# Side-chain swaps in a nanobody against a CARD domain-containing protein

The target is a CARD domain-containing protein from Pseudocrenilabrinae.

Target sequence: FAGASVAKNHFVDERRSKLIQRVSNITPILDDLLQKDFIDEEVYADIRAHKTSQEKMRNLLSHIVKDGDTSKEAFYQVLRKHQKMLIENLIQNSTK

Starting nanobody, numbered sequentially along the chain: EVQLQASGGGLVQPGGSLRLSCAASGIVSSIIAMSWYRQAPGKQREVVATIFPKDKTDYQDSVEGRFTISRDMAKNTVYLQMNSLKPEDTAVYFCNAPVNLRYFVYYWGQGTQVTVSS

In silico complex, binder last:
């Protein structure tokens, strides 16, 4: 018995629109990604310049996806740290 | 089907050391990122240490400086070196990791008991 699901794409790709709509406090996530060298100061400043959380997340995801699977995994782990309940709910609802 | 196994627990005196290991059962492609959790009796699981891609690490404040998380990519194993153990470190320790990034597969393995008592 295993308590896991198997998906064809990384969580970040599969749940893009829900992450955009549901993550409202993105600043701790950006700070953490900057500290871990997954985004640089230019990207950090660019993302912060957007007006809404949705636009910030949309632009962050564009950078993360462009950087590849390692960056997606780092972003996922940072999300699990800062948005634990949301991420756990999205994982449970991804099995079908 | 793949399961993560945490091992290396045991009974130690305060000030002692243990090294925990987390490996997938069977042959797997890689463990790229992982979190160690612990759960004491009557308490919720709490994150203890996380290793991220590029070997970046985070630690819970109470263990920083005493615990070290590391990875051996050749063995597909992540370790938690626990030094200067205290009675409050007593718990069941668990690992949760992706074992294949192409397939979004994450498991909670069986835990390993760590007991620190004088």
């Amino acid at each position: 018995f295993a308590g896991a699901s198997v998906a064809k794409n990384h969580f970040v790709d599969e749940r893009r629109s829900k992450l955009i709509q549901r993550v409202s406090n993105i600043t701790p996530i950006l700070d953490d990604l900057l500290q871990k060298d997954f985004i640089d100061e230019e990207v950090y400043a660019d993302i912060r310049a957007h007006k809404t959380s949705q636009e910030k997340m949309r632009n962050l995801l564009s950078h993360i996806v462009k950087d590849g699977d390692t960056s997606k995994e780092a972003f996922y782990q940072v999300l699990r740290k800062h948005q634990k309940m949301l991420i756990e709910n999205l994982i449970q609802n991804s099995t079908k | 089907e793949v399961q993560l196994q945490a091992s290396g627990g045991g009974l130690v005196q305060p000030g002692g050391s243990l090294r925990l290991s987390c490996a997938a059962s069977g042959i797997v492609s890689s463990i790229i990122a992982m979190s160690w959790y612990r759960q004491a009796p009557g308490k919720q699981r709490e994150v203890v240490a996380t290793i991220f891609p590029k070997d970046k690490t985070d630690y819970q404040d109470s263990v920083e400086g005493r615990f070290t998380i590391s990875r051996d990519m050749a063995k597909n194993t992540v370790y938690l070196q626990m030094n200067s153990l205290k009675p409050e470190d007593t718990a069941v320790y668990f690992c949760n990791a992706p074992v294949n990034l192409r397939y979004f597969v994450y498991y909670w393995g069986q835990g390993t008991q760590v007991t620190v008592s004088s």

All structures and changes in binding described here are computational predictions, not experimental observations.

Step 1. Swapping proline 53 to glycine in the binder's CDR2 increases predicted affinity. The proline lies against target Phe38, Thr70, Glu73 and Ala74, whereas glycine only grazes Thr70. The nanobody shifts, giving up some contacts while its Ile32 reaches target Asp69 and Thr70 and its Ser35 hydrogen-bonds to Gln77. A more flexible backbone may let it settle better. This design becomes the parent, on which further swaps are made.

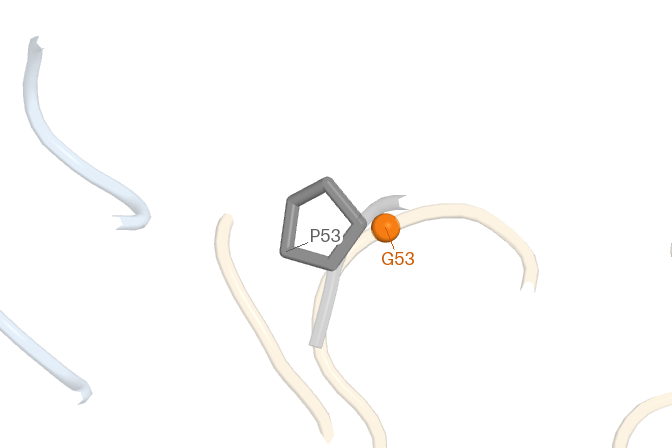
Proline 53 to glycine, with the old binder laid onto the new pose, the old side chain gray and the new orange; target residues, blue in close-ups, are too distant to appear here. These views use one predicted model apiece and draw its polar contacts as dashes; the text goes by what most predictions agree on, which may be fewer bonds.

Step 2. In CDR1, isoleucine 32 to valine decreases predicted affinity sharply. Valine keeps the contacts with target Asp69 and Thr70 and adds Glu73, but the binder moves, and its Ser35 and Thr50 lose contacts with target Gln77. The cost probably lies in that rearrangement.

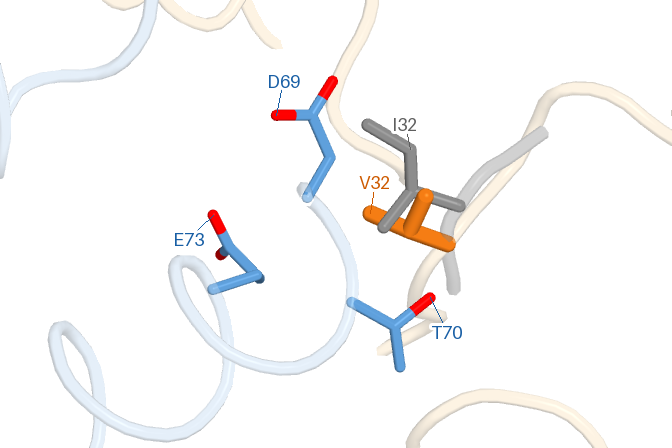
Isoleucine 32 to valine, beside target Asp69, Thr70 and Glu73.

Step 3. Phenylalanine 52 to lysine in CDR2 comes with phenylalanine 104 to methionine in CDR3, and predicted affinity falls steeply. In the parent, Phe52 covers target Phe38, Thr70, Glu73, Ala74 and Gln77, while Phe104 rests on target Asn9 and His10 and makes a backbone hydrogen bond with Ala7. The variant cannot be placed reliably, so blaming the loss of aromatic packing is only an inference.

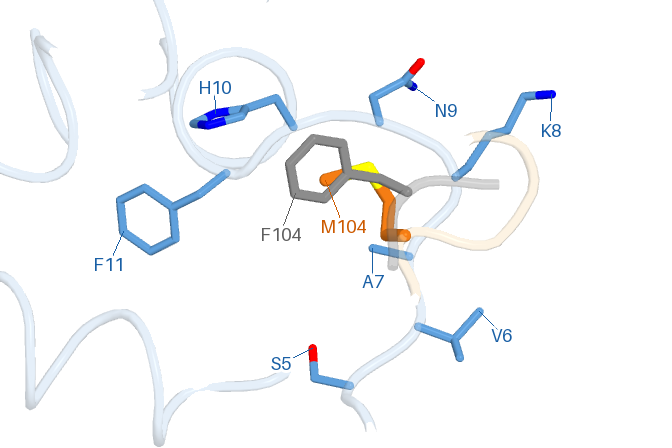
Phenylalanine 104 to methionine, overlaid on the parent's pose beside target Ser5 through Phe11.

Step 4. A large decrease in predicted affinity is the result of valine 105 to alanine in CDR3.

Valine meets target Val6 in a small hydrophobic contact that the shorter alanine does not maintain. The pose changes, and binder Ser35 and Thr50 again lose contacts with target Gln77, suggesting that Val105 helps position the whole nanobody.

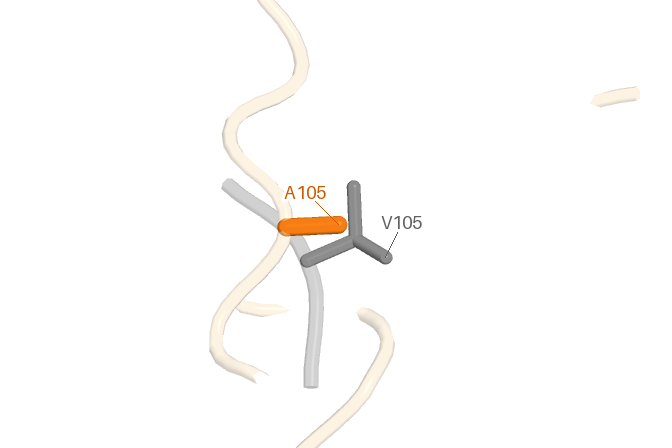
Valine 105 to alanine, with the old binder laid onto the new pose and no target residue near enough to draw.

Step 5. This step combines serine 35 to lysine in CDR1 with proline 98 to arginine and phenylalanine 104 to tyrosine in CDR3. Predicted affinity decreases greatly. The parent's Ser35 hydrogen-bonds to target Gln77, and its Pro98 touches Glu73. Long, charged side chains may not fit these sites, but the variant has no dependable pose from which to judge.

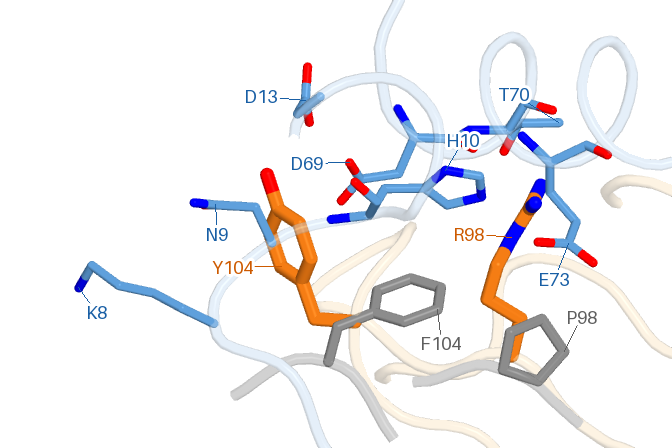
Phenylalanine 104 to tyrosine and proline 98 to arginine, overlaid on the parent's pose near target Asn9, His10, Asp69 and Glu73.

Step 6. With isoleucine 32 to valine and methionine 34 to phenylalanine in CDR1, plus valine 105 to glutamate in CDR3, predicted affinity drops heavily. Binder residue 34 has no stable target contact in either form, and Glu105 loses the contact with target Val6. The binder shifts, gaining a salt bridge to target Glu14 but losing hydrogen bonds to Gln77 and Arg80. The disturbances of steps 2 and 4 may both be recurring.

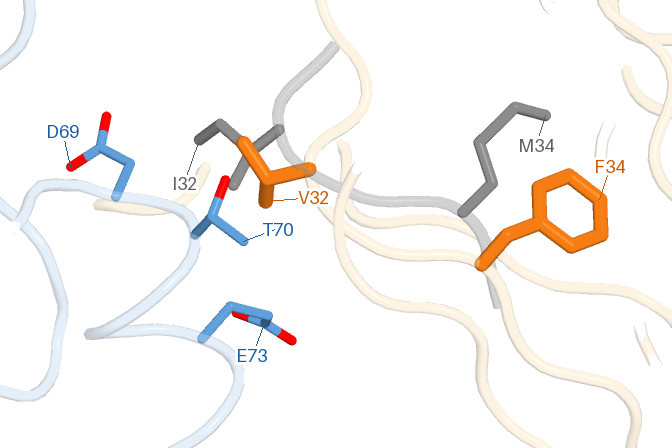
Isoleucine 32 to valine and methionine 34 to phenylalanine, with target Asp69, Thr70 and Glu73.

Step 7. Pairing isoleucine 32 to valine with phenylalanine 104 to tryptophan increases predicted affinity. Tryptophan keeps the backbone bond to target Ala7 and the packing against Asn9 and His10, and its larger ring also reaches Asp69. Binder Val32 adds target Glu73, and binder Tyr103 picks up Lys8. Since the valine was harmful alone, tryptophan is the likelier source of the gain, though the two may cooperate. Both enter the new parent.

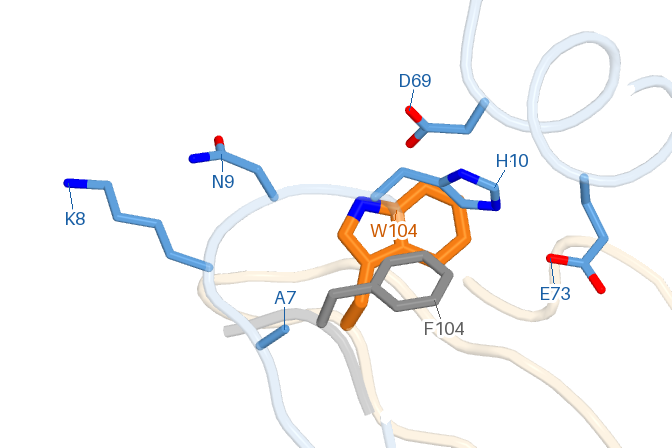
Phenylalanine 104 to tryptophan, among target Ala7, Asn9, His10 and Asp69.

Step 8. Two CDR2 swaps, threonine 50 to serine and phenylalanine 52 to leucine, decrease predicted affinity markedly. Serine preserves the hydrogen bond to target Gln77 but not the packing against it. Leucine still touches target Glu73 and Ala74 but loses Phe38 and Gln77. Both swaps look conservative, yet together they seem to leave too little surface against this patch.

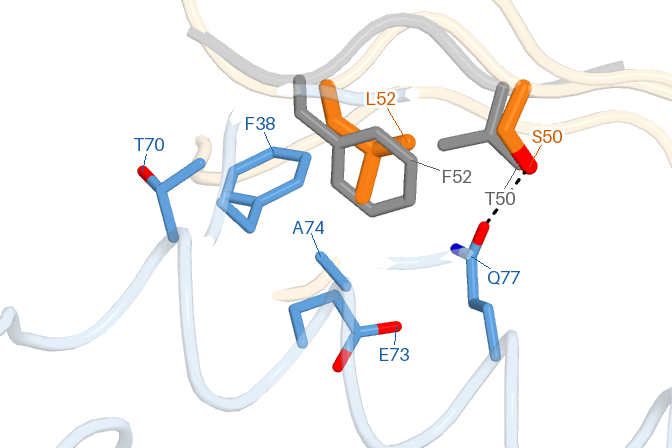
Phenylalanine 52 to leucine and threonine 50 to serine, facing target Phe38, Glu73, Ala74 and Gln77.

Step 9. CDR3 takes asparagine 100 to methionine and tyrosine 103 to isoleucine, and predicted affinity decreases. Methionine touches target Asp69, but its side chain cannot donate a hydrogen bond as asparagine's does. Isoleucine keeps target Val6 and Lys8 while losing Ala7. Either loss could matter, despite a new bond from binder Tyr106 to target His10.

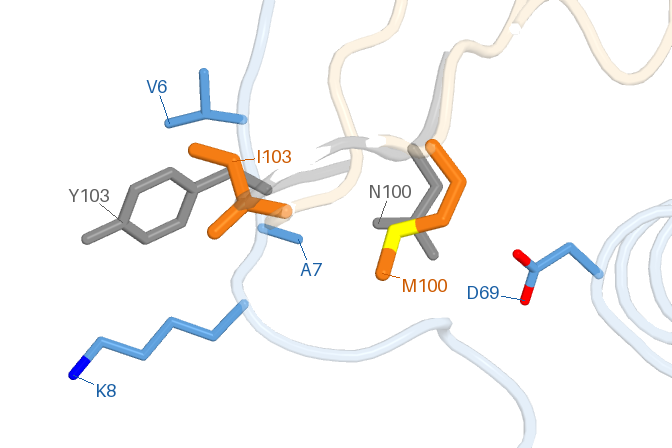
Tyrosine 103 to isoleucine and asparagine 100 to methionine, with target Val6, Ala7, Lys8 and Asp69.

Step 10. The swaps are proline 98 to alanine, arginine 102 to glycine and tyrosine 107 to isoleucine, all in CDR3. Predicted affinity increases. Alanine touches target Glu73 as proline did, residue 102 still only brushes target Lys8, and residue 107 has no lasting contact in either form. Binder Asn100 and Tyr103 even lose some packing, so the contacts do not explain the gain. All three swaps pass into the new parent.

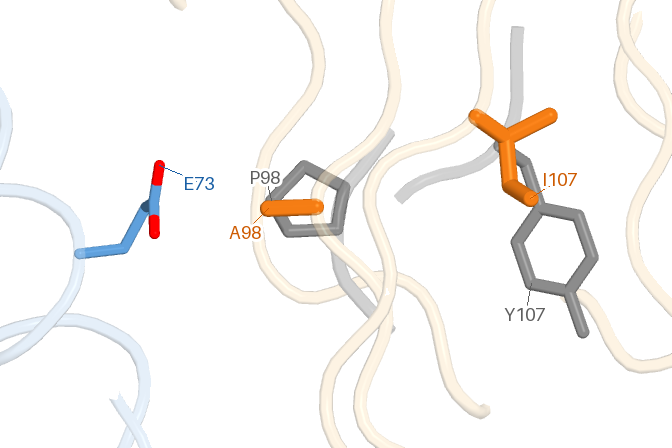
Proline 98 to alanine and tyrosine 107 to isoleucine, with target Glu73.

Step 11. Valine 28 to threonine in CDR1 joins asparagine 100 to aspartate and leucine 101 to tyrosine in CDR3, giving a large decrease in predicted affinity. Binder residues 28 and 101 make no consistent target contact before or after. Asp100, however, replaces a hydrogen bond to target Asp69 with a nearby negative charge. Repulsion is a plausible cause, though it is not tested alone.

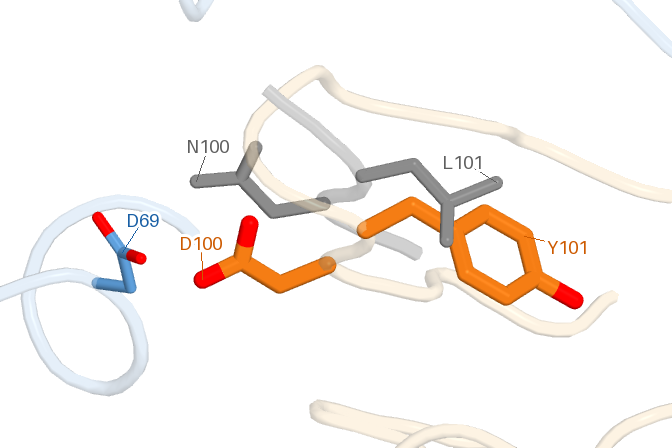
Asparagine 100 to aspartate and leucine 101 to tyrosine, with target Asp69.

Step 12. Lysine 56 to histidine in CDR2, with asparagine 100 to serine and tryptophan 104 to tyrosine in CDR3, decreases predicted affinity. Serine keeps the hydrogen bond to target Asp69, and tyrosine retains tryptophan's partners while adding its own bond to Asp69. The visible loss is at His56, which touches target Phe38 but no longer packs against Asp37 or bonds to its backbone. The smaller ring at 104 may also contribute.

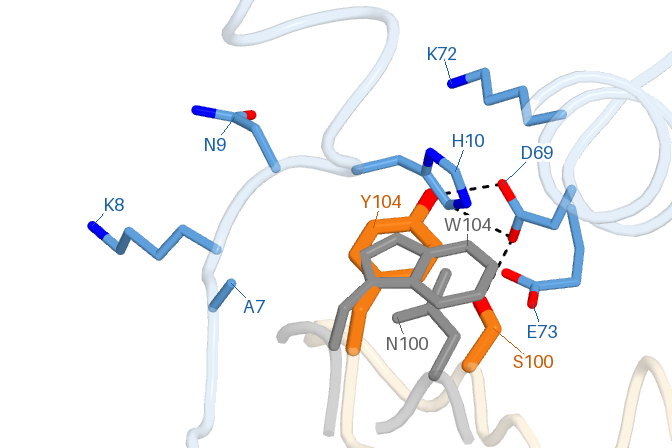
Tryptophan 104 to tyrosine and asparagine 100 to serine, near target Ala7, Lys8, Asn9, His10 and Asp69.

Step 13. When lysine 56 to tyrosine accompanies the CDR3 swaps tyrosine 103 to tryptophan and tyrosine 106 to asparagine, predicted affinity falls sharply. Binder residue 56 again lets go of target Asp37, while residue 103 stays on Val6. Asn106 gives up tyrosine's hydrogen bond and packing with target Glu73, contacting Phe1 and the Ser5 backbone instead. Losing polar anchors in two loops probably adds up.

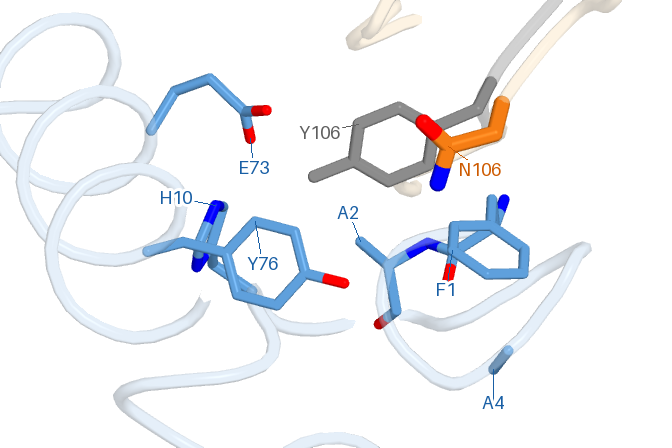
Tyrosine 106 to asparagine, with target Phe1, His10, Glu73 and Tyr76.

Step 14. Tyrosine 103 to arginine and tyrosine 106 to phenylalanine together decrease predicted affinity greatly. Arginine still lies on target Val6. Phenylalanine makes a backbone bond with target Ser5 but, lacking a hydroxyl, loses the hydrogen bond to Glu73, and the packing there goes too. This points to the Tyr106 hydroxyl, although arginine may share the blame.

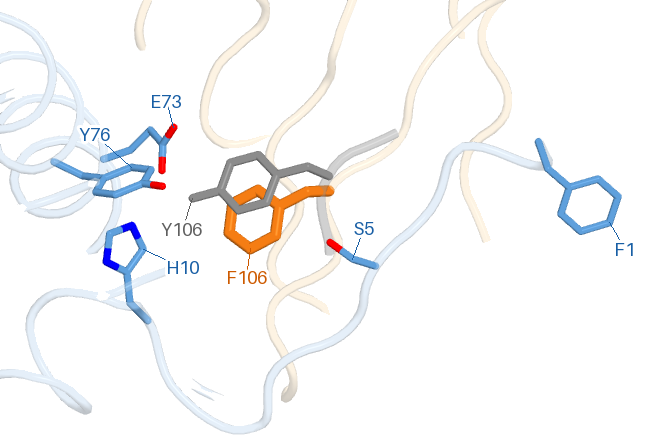
Tyrosine 106 to phenylalanine, with target Phe1, Ser5, His10, Glu73 and Tyr76.

Step 15. On its own, tryptophan 104 to phenylalanine decreases predicted affinity. The backbone bond to target Ala7 survives, as does packing with His10 and Asp69, but the Asn9 contact disappears. This reversal isolates tryptophan's advantage, which probably comes from a ring system broad enough to span all three side chains.

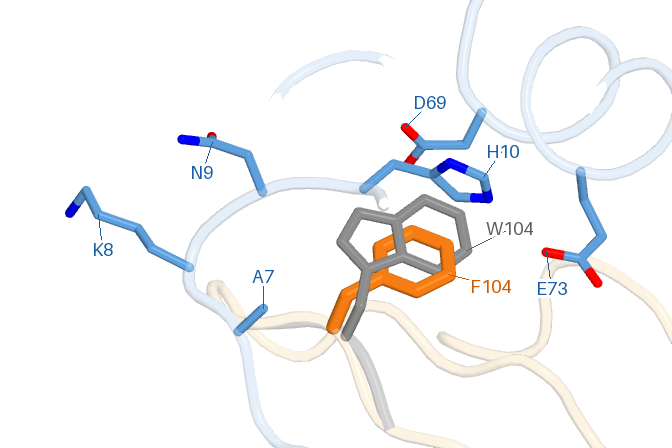
Tryptophan 104 to phenylalanine, among target Ala7, Asn9, His10 and Asp69.

Step 16. Tyrosine 103 to phenylalanine leaves predicted affinity essentially unchanged. Both rings rest on target Val6, a nonpolar contact with no apparent use for the hydroxyl. The parent keeps its tyrosine.

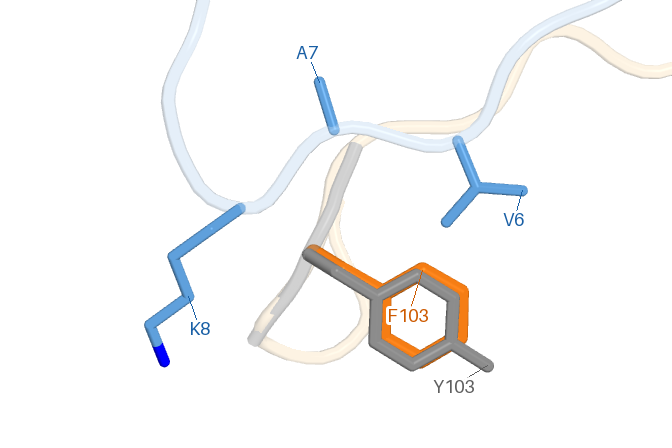
Tyrosine 103 to phenylalanine, beside target Val6, Ala7 and Lys8.

Step 17. In CDR2, phenylalanine 52 to asparagine and glycine 53 to glutamine bring a steep decrease in predicted affinity. The ring's contacts with target Phe38, Glu73, Ala74 and Gln77 give way to asparagine touching only Thr70, and glutamine finds no steady partner. New polar contacts elsewhere, including a salt bridge from binder Glu46 to target Lys84, apparently cannot make up for the lost packing.

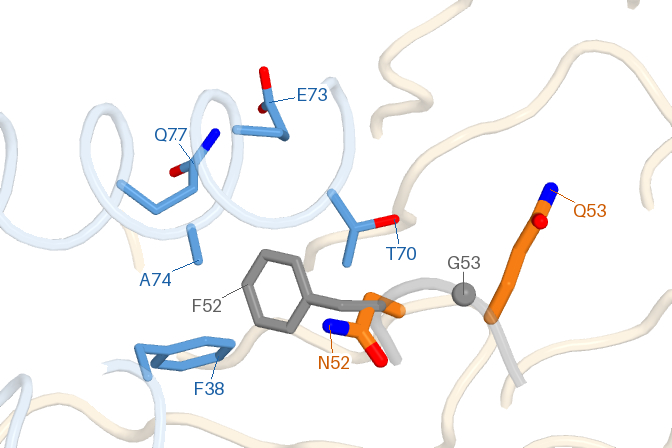
Phenylalanine 52 to asparagine and glycine 53 to glutamine, facing target Phe38, Thr70, Glu73, Ala74 and Gln77.

Step 18. Aspartate 58 to glutamate in CDR2 is combined with alanine 98 to serine and tyrosine 106 to lysine in CDR3. Predicted affinity decreases strongly. Glutamate keeps the salt bridge to target Lys36 and adds one to Lys81, but approaches the like-charged Asp32. Serine gains a hydrogen bond to target Glu73, and lysine replaces tyrosine's bond and packing there with a salt bridge. Added charge pairs may not repay the lost ring and the new repulsion.

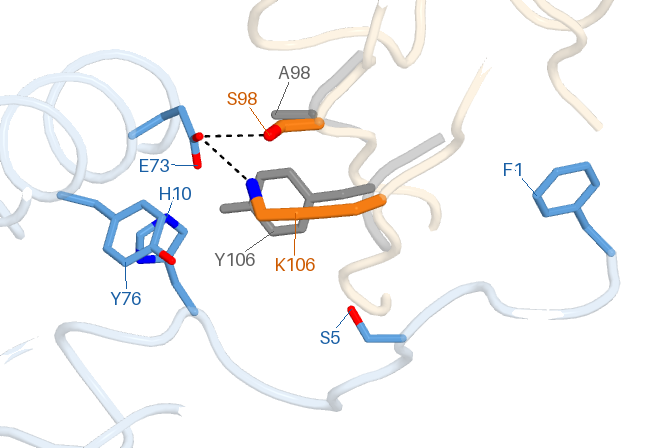
Tyrosine 106 to lysine and alanine 98 to serine, with target Ser5, His10, Glu73 and Tyr76.

The best design is the parent formed in step 10, with a confidently modelled interface and a predicted affinity far above the start. It carries isoleucine 32 to valine, proline 53 to glycine, proline 98 to alanine, arginine 102 to glycine, phenylalanine 104 to tryptophan and tyrosine 107 to isoleucine.

Final sequence: EVQLQASGGGLVQPGGSLRLSCAASGIVSSIVAMSWYRQAPGKQREVVATIFGKDKTDYQDSVEGRFTISRDMAKNTVYLQMNSLKPEDTAVYFCNAAVNLGYWVYIWGQGTQVTVSS

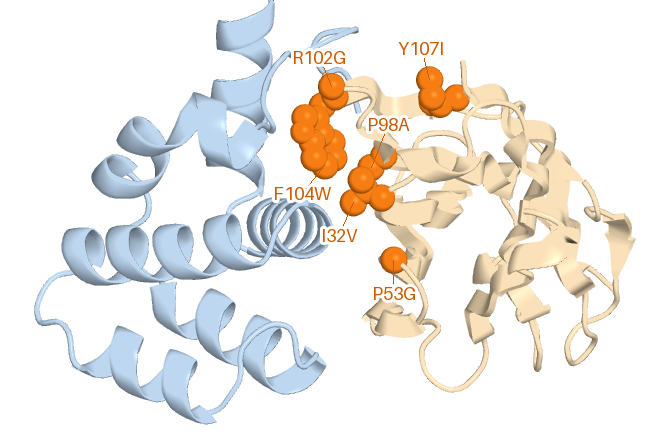
The final complex, with the target pale blue, the binder pale orange and side chains that differ from the start as orange spheres.

Against this target, the predictions favor aromatic packing surrounded by specific polar contacts. Binder Phe52 covers target Phe38 and the helical residues Glu73, Ala74 and Gln77. Binder Trp104 spans target Asn9, His10 and Asp69, and binder Tyr106 offers both a ring and a hydrogen bond to Glu73. Around them, the favored design pairs binder Ser35 and Thr50 with target Gln77, Tyr37 with Arg80, Lys56 with the Asp37 backbone, Asp58 with Lys36, and a neutral donor at 100 with Asp69.

Single swaps support glycine over proline at binder position 53, tryptophan over phenylalanine at 104 and valine over alanine at 105, while 103 accepts tyrosine or phenylalanine. Valine at 32 is favored only in the company of Trp104. Less directly, the combined swaps argue against removing the ring at 52, replacing Lys56 or Tyr106, putting long charged residues at 35 and 98, or placing a negative charge beside target Asp69.